# Antibody Fv design against a Micrococcales HMA domain-containing protein

The target is an HMA domain-containing protein from Micrococcales: MDDTALLVDGMTCVHCERAVTAELERLPQVEGVEADATSGRVRVLHSAPLNPAVVAEAIADAGYTLRSSAERPRG

The starting Fv, numbered sequentially along each chain: VH: EVQLVESGGGLVQPGGSLRLSCAASGFSVRNYRIHWVRQAPGKGLEWVASILRRLGITYYADSVKGRFTISADTSKNTAYLQMNSLRAEDTAVYYCARRNNSDNYYGRALAYWGQGTLVTVSS VL: DIQMTQSPSSLSASVGDRVTITCRASQSIRNDLAWYQQKPGKAPKLLIYSYNNLQSGVPSRFSGSRSGTDFTLTISSLQPEDFATYYCQQYYTTVFTFGQGTKVEIK

Co-folded model of the target and the binder:
């Protein structure tokens, strides 16, 4: 079991957190998700490596955007 | 082998409290979401609460919010359901359950169940 | 919360009959539906996950199907051991919900 931290743009509320959670938890290797709309951080507990393209698609299905790992944190 | 064993059921008066235990073996309760599901006598299944201890995430059914608290103790590999302000409608067999291993795709359906523990809330 | 409406509440059938049980979700749950079998005094047993995939050890006479938000459990040839109550359950949202159950009785 590994924890992975993601940055997700466009989340503004608790409803947004639950939408991202629901879509990511549909991925077979995902055991759970903690989303924080205030920071845009999403923690994912998973049993096998996450495919970045599949993760990005799940976040897009929720209505938001996975931030590229090349972007620096907003301060 | 994955096993779940509930304990702590019994007879309690309305307004009383009771704590149920779900002892797990074959996996760590820290890494897998544990669910409580109850069944009133002669009635259907009702999901009650869940915990993913590693991320500190809990969810509750509206019928128990504010009265029940789910927790887990990793050192004892046990999840708990603290039930306060008990009502007659809380009378049920309480099961703990877990999904299939995430190594294979099985969705989040509940594949592992304990035997259940009976809680009776009666004057 | 997503409501799951099962029908019928009960049915009687003979060994060898084809049995169908339906479950309707109040909104889209995609494919995130399970079917459970429960016999008196026992915990529920998972039969089908992701609406049409058999859990390991479940006989091939059980199958599931979907049309939009309507889901169906089919037993192609009812056996004496299939006398039980059946539940559908959605796991699309973080709050799980079950149908009210269908009791299958043998004539």
């Amino acid at each position: 079991m590994d924890d992975t931290a993601l940055l997700v743009d466009g989340m503004t509320c608790v409803h947004c957190e639950r939408a991202v959670t629901a879509e990511l938890e549909r991925l077979p290797q995902v055991e759970g998700v903690e989303a924080d709309a205030t920071s845009g951080r999403v923690r994912v507990l998973h049993s096998a490596p996450l495919n970045p393209a599949v993760v990005a698609e799940a976040i897009a299905d929720a209505g938001y955007t996975l931030r590229s790992s090349a972007e620096r944190p907003r301060g | 082998e994955v096993q779940l064993v509930e304990s702590g059921g019994g007879l309690v008066q309305p307004g009383g409290s009771l704590r149920l235990s779900c002892a797990a073996s074959g996996f760590s309760v820290r890494n897998y979401r544990i669910h409580w599901v109850r069944q009133a006598p002669g009635k259907g299944l009702e999901w009650v609460a869940s915990i993913l201890r590693r991320l500190g995430i809990t969810y509750y059914a509206d019928s128990v919010k504010g009265r029940f608290t789910i927790s887990a103790d990793t050192s004892k590999n046990t999840a708990y359901l603290q039930m306060n302000s008990l009502r007659a409608e809380d009378t049920a067999v309480y099961y703990c359950a877990r999904r299939n291993n995430s190594d294979n795709y099985y969705g989040r359906a509940l594949a592992y169940w304990g035997q259940g523990t009976l809680v009776t809330v009666s004057s | 919360d997503i409501q799951m409406t099962q029908s019928p509440s009960s049915l009687s059938a003979s060994v060898g009959d084809r049995v169908t049980i339906t479950c309707r979700a109040s909104q889209s749950i995609r494919n995130d539906l399970a079917w459970y079998q429960q016999k008196p005094g026992k915990a529920p047993k998972l039969l089908i996950y992701s609406y049409n995939n058999l859990q390991s050890g479940v006989p091939s006479r059980f199958s599931g199907s979907r049309s939009g938000t309507d889901f169906t459990l089919t037993i192609s040839s009812l056996q004496p051991e299939d006398f039980a109550t059946y539940y559908c359950q959605q796991y699309y949202t973080t709050v799980f919900t079950f149908g009210q159950g269908t009791k299958v009785e043998i004539k």

All structures and binding changes here come from a prediction model's assessment of each variant's interface, not from measurement.

## Heavy CDR-H1 and CDR-H2

The first mutant is heavy R33→Y + R54→V. R33, in CDR-H1, forms a salt bridge with target E25 and a backbone hydrogen bond to target E31. R54, in CDR-H2, pairs with target D3 and rests on target L45. Predicted binding is sharply reduced, and no reliable complex emerges. Giving up both positive charges beside acidic residues may be costly, but the replacements cannot be judged separately.

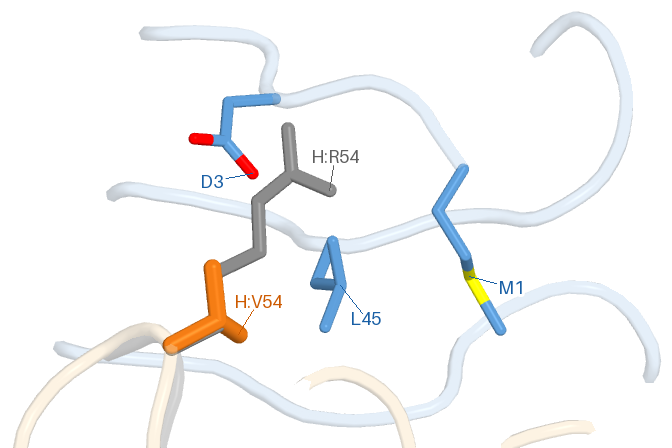
Heavy R54→V overlaid near target M1, D3 and L45, with the old side chain gray, the new one orange and the target blue. Throughout, dashed lines are the polar contacts of just the one model drawn; the text counts only contacts that most of the models share.

Heavy R33→Q changes only the arginine that meets target E25 and E31. Computed binding goes up, and this becomes the working design. Glutamine hydrogen-bonds to E25, keeps the backbone bond to E31 and adds a bond to that residue's backbone. A shorter, neutral amide seems to fit here better than a charged partner for E25.

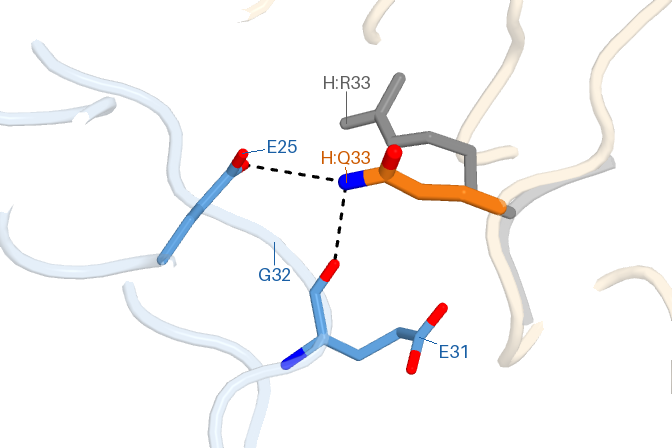
Heavy R33→Q with target E25, E31 and G32.

Heavy L55→E replaces a CDR-H2 leucine lying across the target's strand residues V33, E34, R43 and L45. The mutant is far less likely to bind, by the model, which cannot place it with confidence. Although target R43 offers an opposite charge, glutamate probably loses nonpolar packing and brings a negative charge close to target E34.

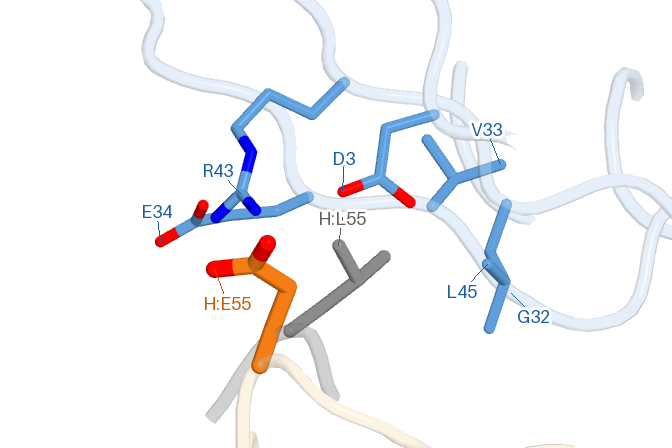
Heavy L55→E overlaid among target V33, E34, R43 and L45.

## Light CDR-L2

Light N52→S alters a residue with no consistent target contact. Predicted binding is essentially unchanged, and the replacement is not kept. Serine makes no lasting contact either, so the position appears to lie outside the interface.

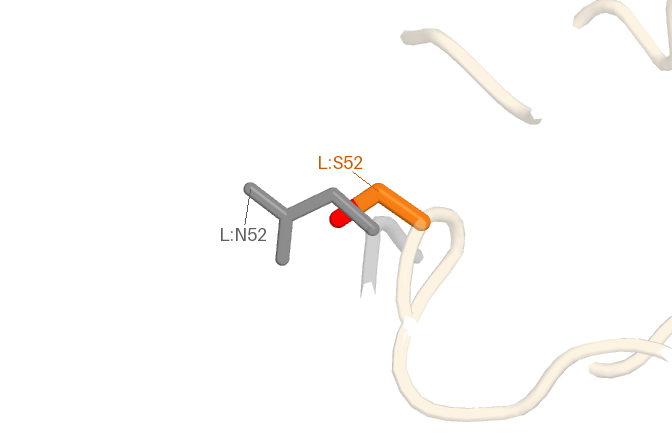
Light N52→S, with no target residue near enough to draw.

## Contacts along the target's strands and helix

Next comes heavy L52→F + R54→Y + R99→M + light D32→W. Heavy L52 sits against target E31, G32 and L45, while heavy R54 engages target D3, L45 and the M1 backbone. Heavy R99, in CDR-H3, pairs with target E31 and bonds to the target backbone at P28 and V30. Light D32, in CDR-L1, pairs with target R26. Computed binding goes down steeply, leaving no trustworthy pose. Lost salt bridges and crowding by aromatic rings are both plausible causes.

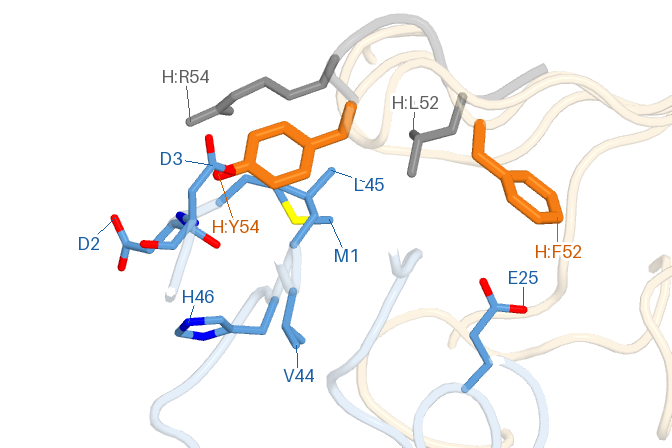
Heavy R54→Y + L52→F overlaid near target M1, D3, E25 and L45.

In heavy Y32→F + I57→V, the CDR-H1 tyrosine lies against target M1 and E31, and the CDR-H2 isoleucine against target E34. The pair scores above the working design and is carried forward. Both new residues keep the same partners, so the contacts do not explain the gain, and neither replacement can be credited alone.

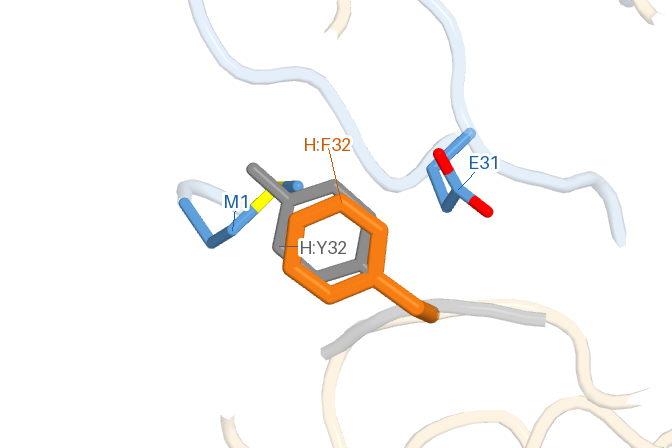
Heavy Y32→F beside target M1 and E31.

Heavy Q33→R + V57→F exchanges the glutamine bonded to target E25 and E31 and the valine touching target E34. This is predicted to diminish binding greatly. The Fv docks differently, with heavy R33 pairing with target E57 and D61, and heavy F57 lying on target A53 and E57. The larger side chains may not fit the original site together.

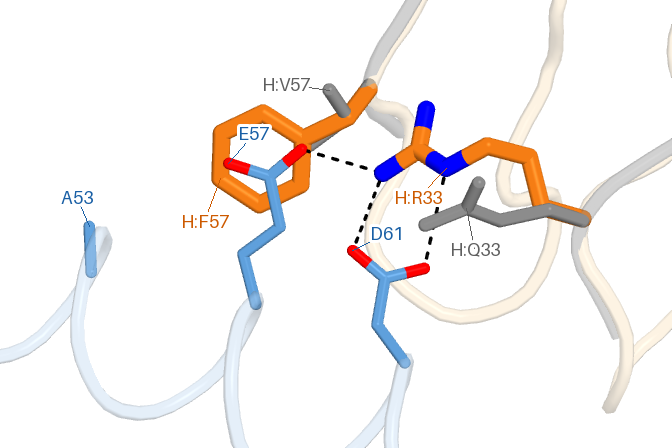
Heavy Q33→R + V57→F, with the old binder superimposed, near target A53, E57 and D61.

## CDR-H3 and the target's P28 loop

The next mutant is heavy I34→V + N104→R + R108→K + light V95→P. Heavy I34 has no regular target contact, heavy N104 grazes target P28, and light V95 grazes target R18. Heavy R108 lies against target E25 and forms a salt bridge with it. Predicted binding is improved, and all four replacements join the working design.

Heavy K108 hydrogen-bonds to the target backbone at E25, L27 and V30 and leans on P28, while the other new residues make no stable contact. Heavy R99 now pairs with target E25, and light Y92 gains contact with target A22. Heavy R99 loses its bond to the target P28 backbone, heavy S102 loses one to target S47, and heavy K65 no longer sits near the like-charged target R18. Lysine's compact ammonium group may suit the backbone carbonyls where the helix ends, though its contribution is not isolated.

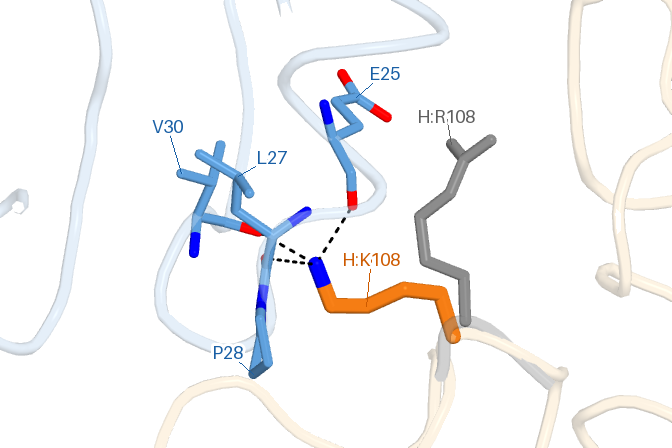
Heavy R108→K with target E25, L27, P28 and V30.

Heavy K108→R + light Y92→S changes that lysine along with a CDR-L3 tyrosine that covers target A22, E23 and R26 and hydrogen-bonds to E23. The mutant scores below the working design. Arginine regains the target E25 salt bridge and bonds to the target backbone at E25, V30 and E31, but leaves L27 and P28. Serine only brushes target A22. Salt bridges from heavy R99 to target E25 and light R30 to target D61 also disappear. Either the poorer helix coverage or the altered loop contacts could be responsible.

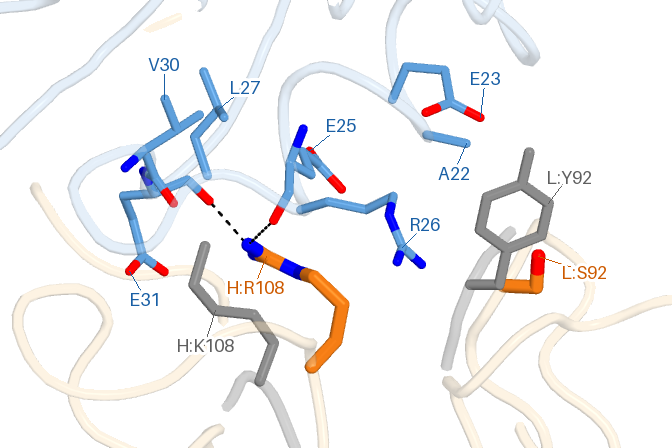
Heavy K108→R + light Y92→S near target A22, E23, E25, R26 and V30.

Heavy D103→E lengthens a CDR-H3 residue that has no steady partner on the target. Computed binding stays about level, so aspartate remains. Glutamate just reaches target P28, apparently too lightly to matter.

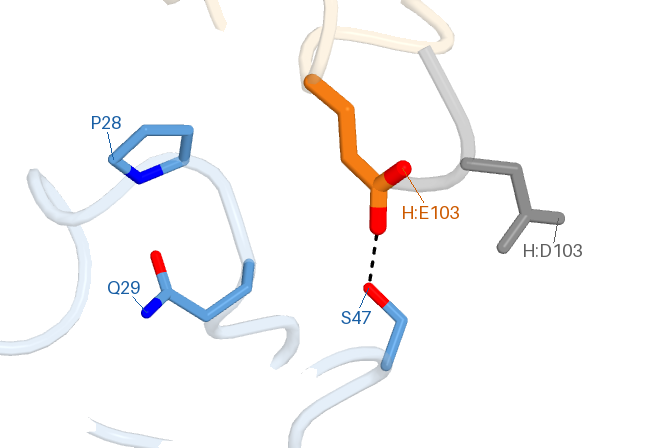
Heavy D103→E, with the old binder superimposed, near target P28, Q29 and S47.

Heavy S102→H enlarges its neighbor, which only skims target P28. The mutant scores about the same as the working design and is set aside. Histidine packs against target E31 and S47 and hydrogen-bonds to both, so added contacts need not improve the prediction.

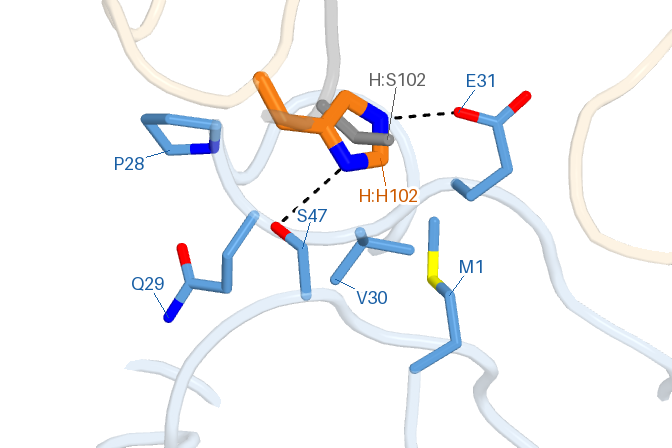
Heavy S102→H near target P28, E31 and S47.

## CDR-H1 and the flanking contacts

Heavy Q33→R, on its own, replaces the glutamine that hydrogen-bonds to target E25 and E31. By the model, this mutant is less likely to bind. Arginine forms a salt bridge with E25 but lacks glutamine's extra bond to the E31 backbone. Heavy R99 and K108 both lose their links to target E25, and K108 comes off target P28. Arginine probably competes with these positive neighbors, whereas glutamine can share the site.

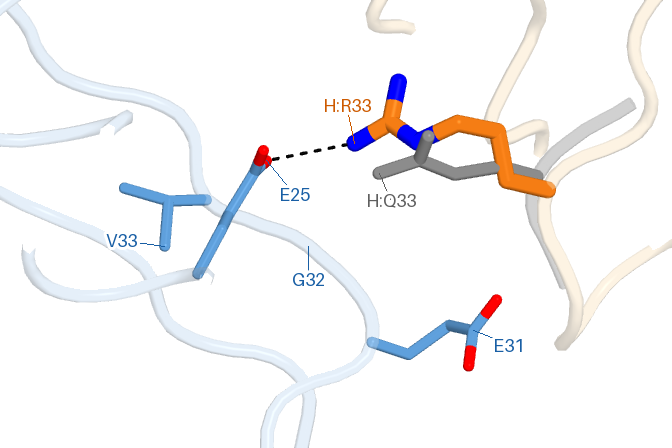
Heavy Q33→R with target E25, E31, G32 and V33.

Heavy F32→L + L55→Y + K108→W + light T94→Y spans the interface. Heavy F32 touches target M1 and E31, heavy L55 covers target V33, E34, R43 and L45, and heavy K108 holds the target's P28 loop. Light T94 is only marginally in contact with target R18. Predicted binding is heavily reduced, with no dependable docking. Tryptophan cannot reproduce lysine's backbone bonds and tyrosine may crowd the strands, but no single cause can be picked out.

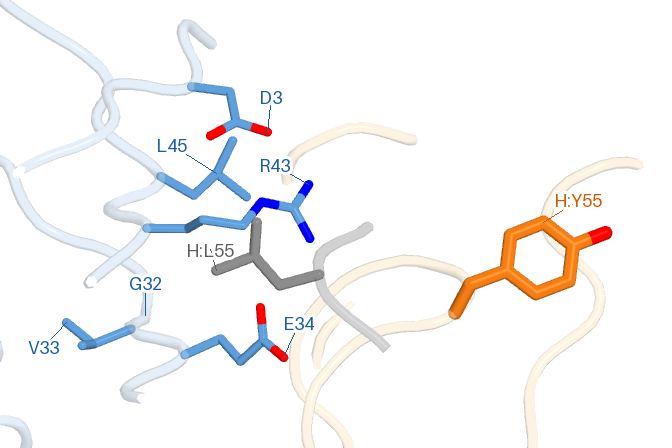
Heavy L55→Y overlaid among target V33, E34, R43 and L45.

Heavy N31→A + light Y92→S shortens the asparagine resting on target M1 and the tyrosine covering target A22, E23 and R26. The mutant scores far below the working design, and its placement is uncertain. Both mutants containing light Y92→S fare worse, which suggests the tyrosine matters, although each carries another replacement.

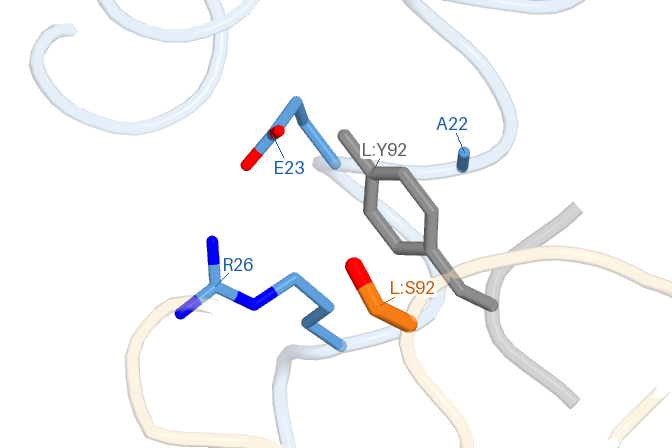
Light Y92→S beside target A22, E23 and R26.

Light T94→V swaps a hydroxyl for a methyl on the CDR-L3 residue that grazes target R18. Computed binding hardly moves, and threonine stays. Valine packs against target R18, while heavy K65 comes near that same positive residue. The effects may cancel, or both may be minor.

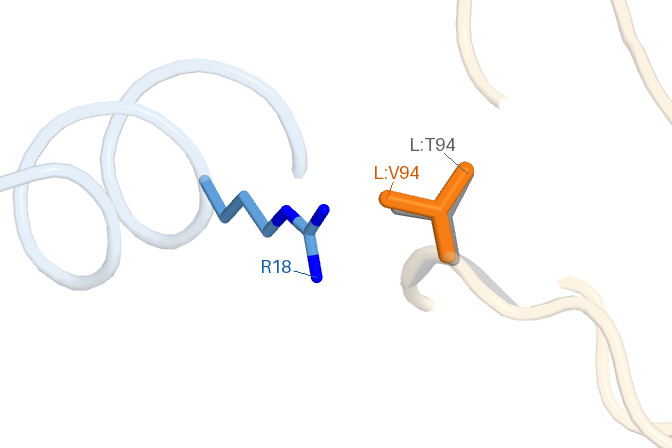
Light T94→V beside target R18.

## What the predictions favor

The best design carries heavy Y32→F + R33→Q + I34→V + I57→V + N104→R + R108→K + light V95→P. It scores far above the start, with a confidently modelled interface.

Its sequence is: VH: EVQLVESGGGLVQPGGSLRLSCAASGFSVRNFQVHWVRQAPGKGLEWVASILRRLGVTYYADSVKGRFTISADTSKNTAYLQMNSLRAEDTAVYYCARRNNSDRYYGKALAYWGQGTLVTVSS VL: DIQMTQSPSSLSASVGDRVTITCRASQSIRNDLAWYQQKPGKAPKLLIYSYNNLQSGVPSRFSGSRSGTDFTLTISSLQPEDFATYYCQQYYTTPFTFGQGTKVEIK

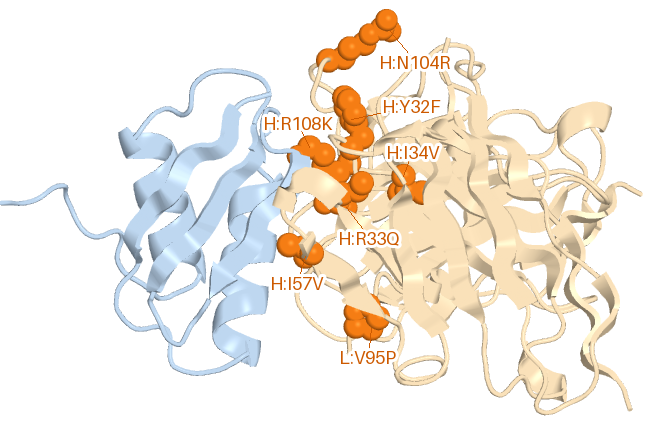
The final complex, with the target pale blue, the binder pale orange and side chains that differ from the start as orange spheres.

Around target E25 and the following loop, the predictions favor a neutral amide at heavy 33, the best-supported individual choice. It works alongside heavy R99, which pairs with E25, heavy K108, which bonds to the target backbone, and heavy Y105, which rests on target P28.

On the target's strands, the favored design uses aliphatic side chains at heavy 52, 55 and 57, with heavy R54 against target L45. Heavy N31 and F32 cover target M1. Along the target's helix, it keeps aromatic light Y92 over A22, E23 and R26, acidic light D32 opposite R26, and basic light R30 opposite E23 and also target D61.

The predictions argue against arginine at heavy 33 and glutamate at heavy 55. Combinations that add bulky aromatics at the main contacts or shrink light Y92 also fare poorly. The replacements tried at heavy 102 and 103 and light 52 and 94 make little computed difference.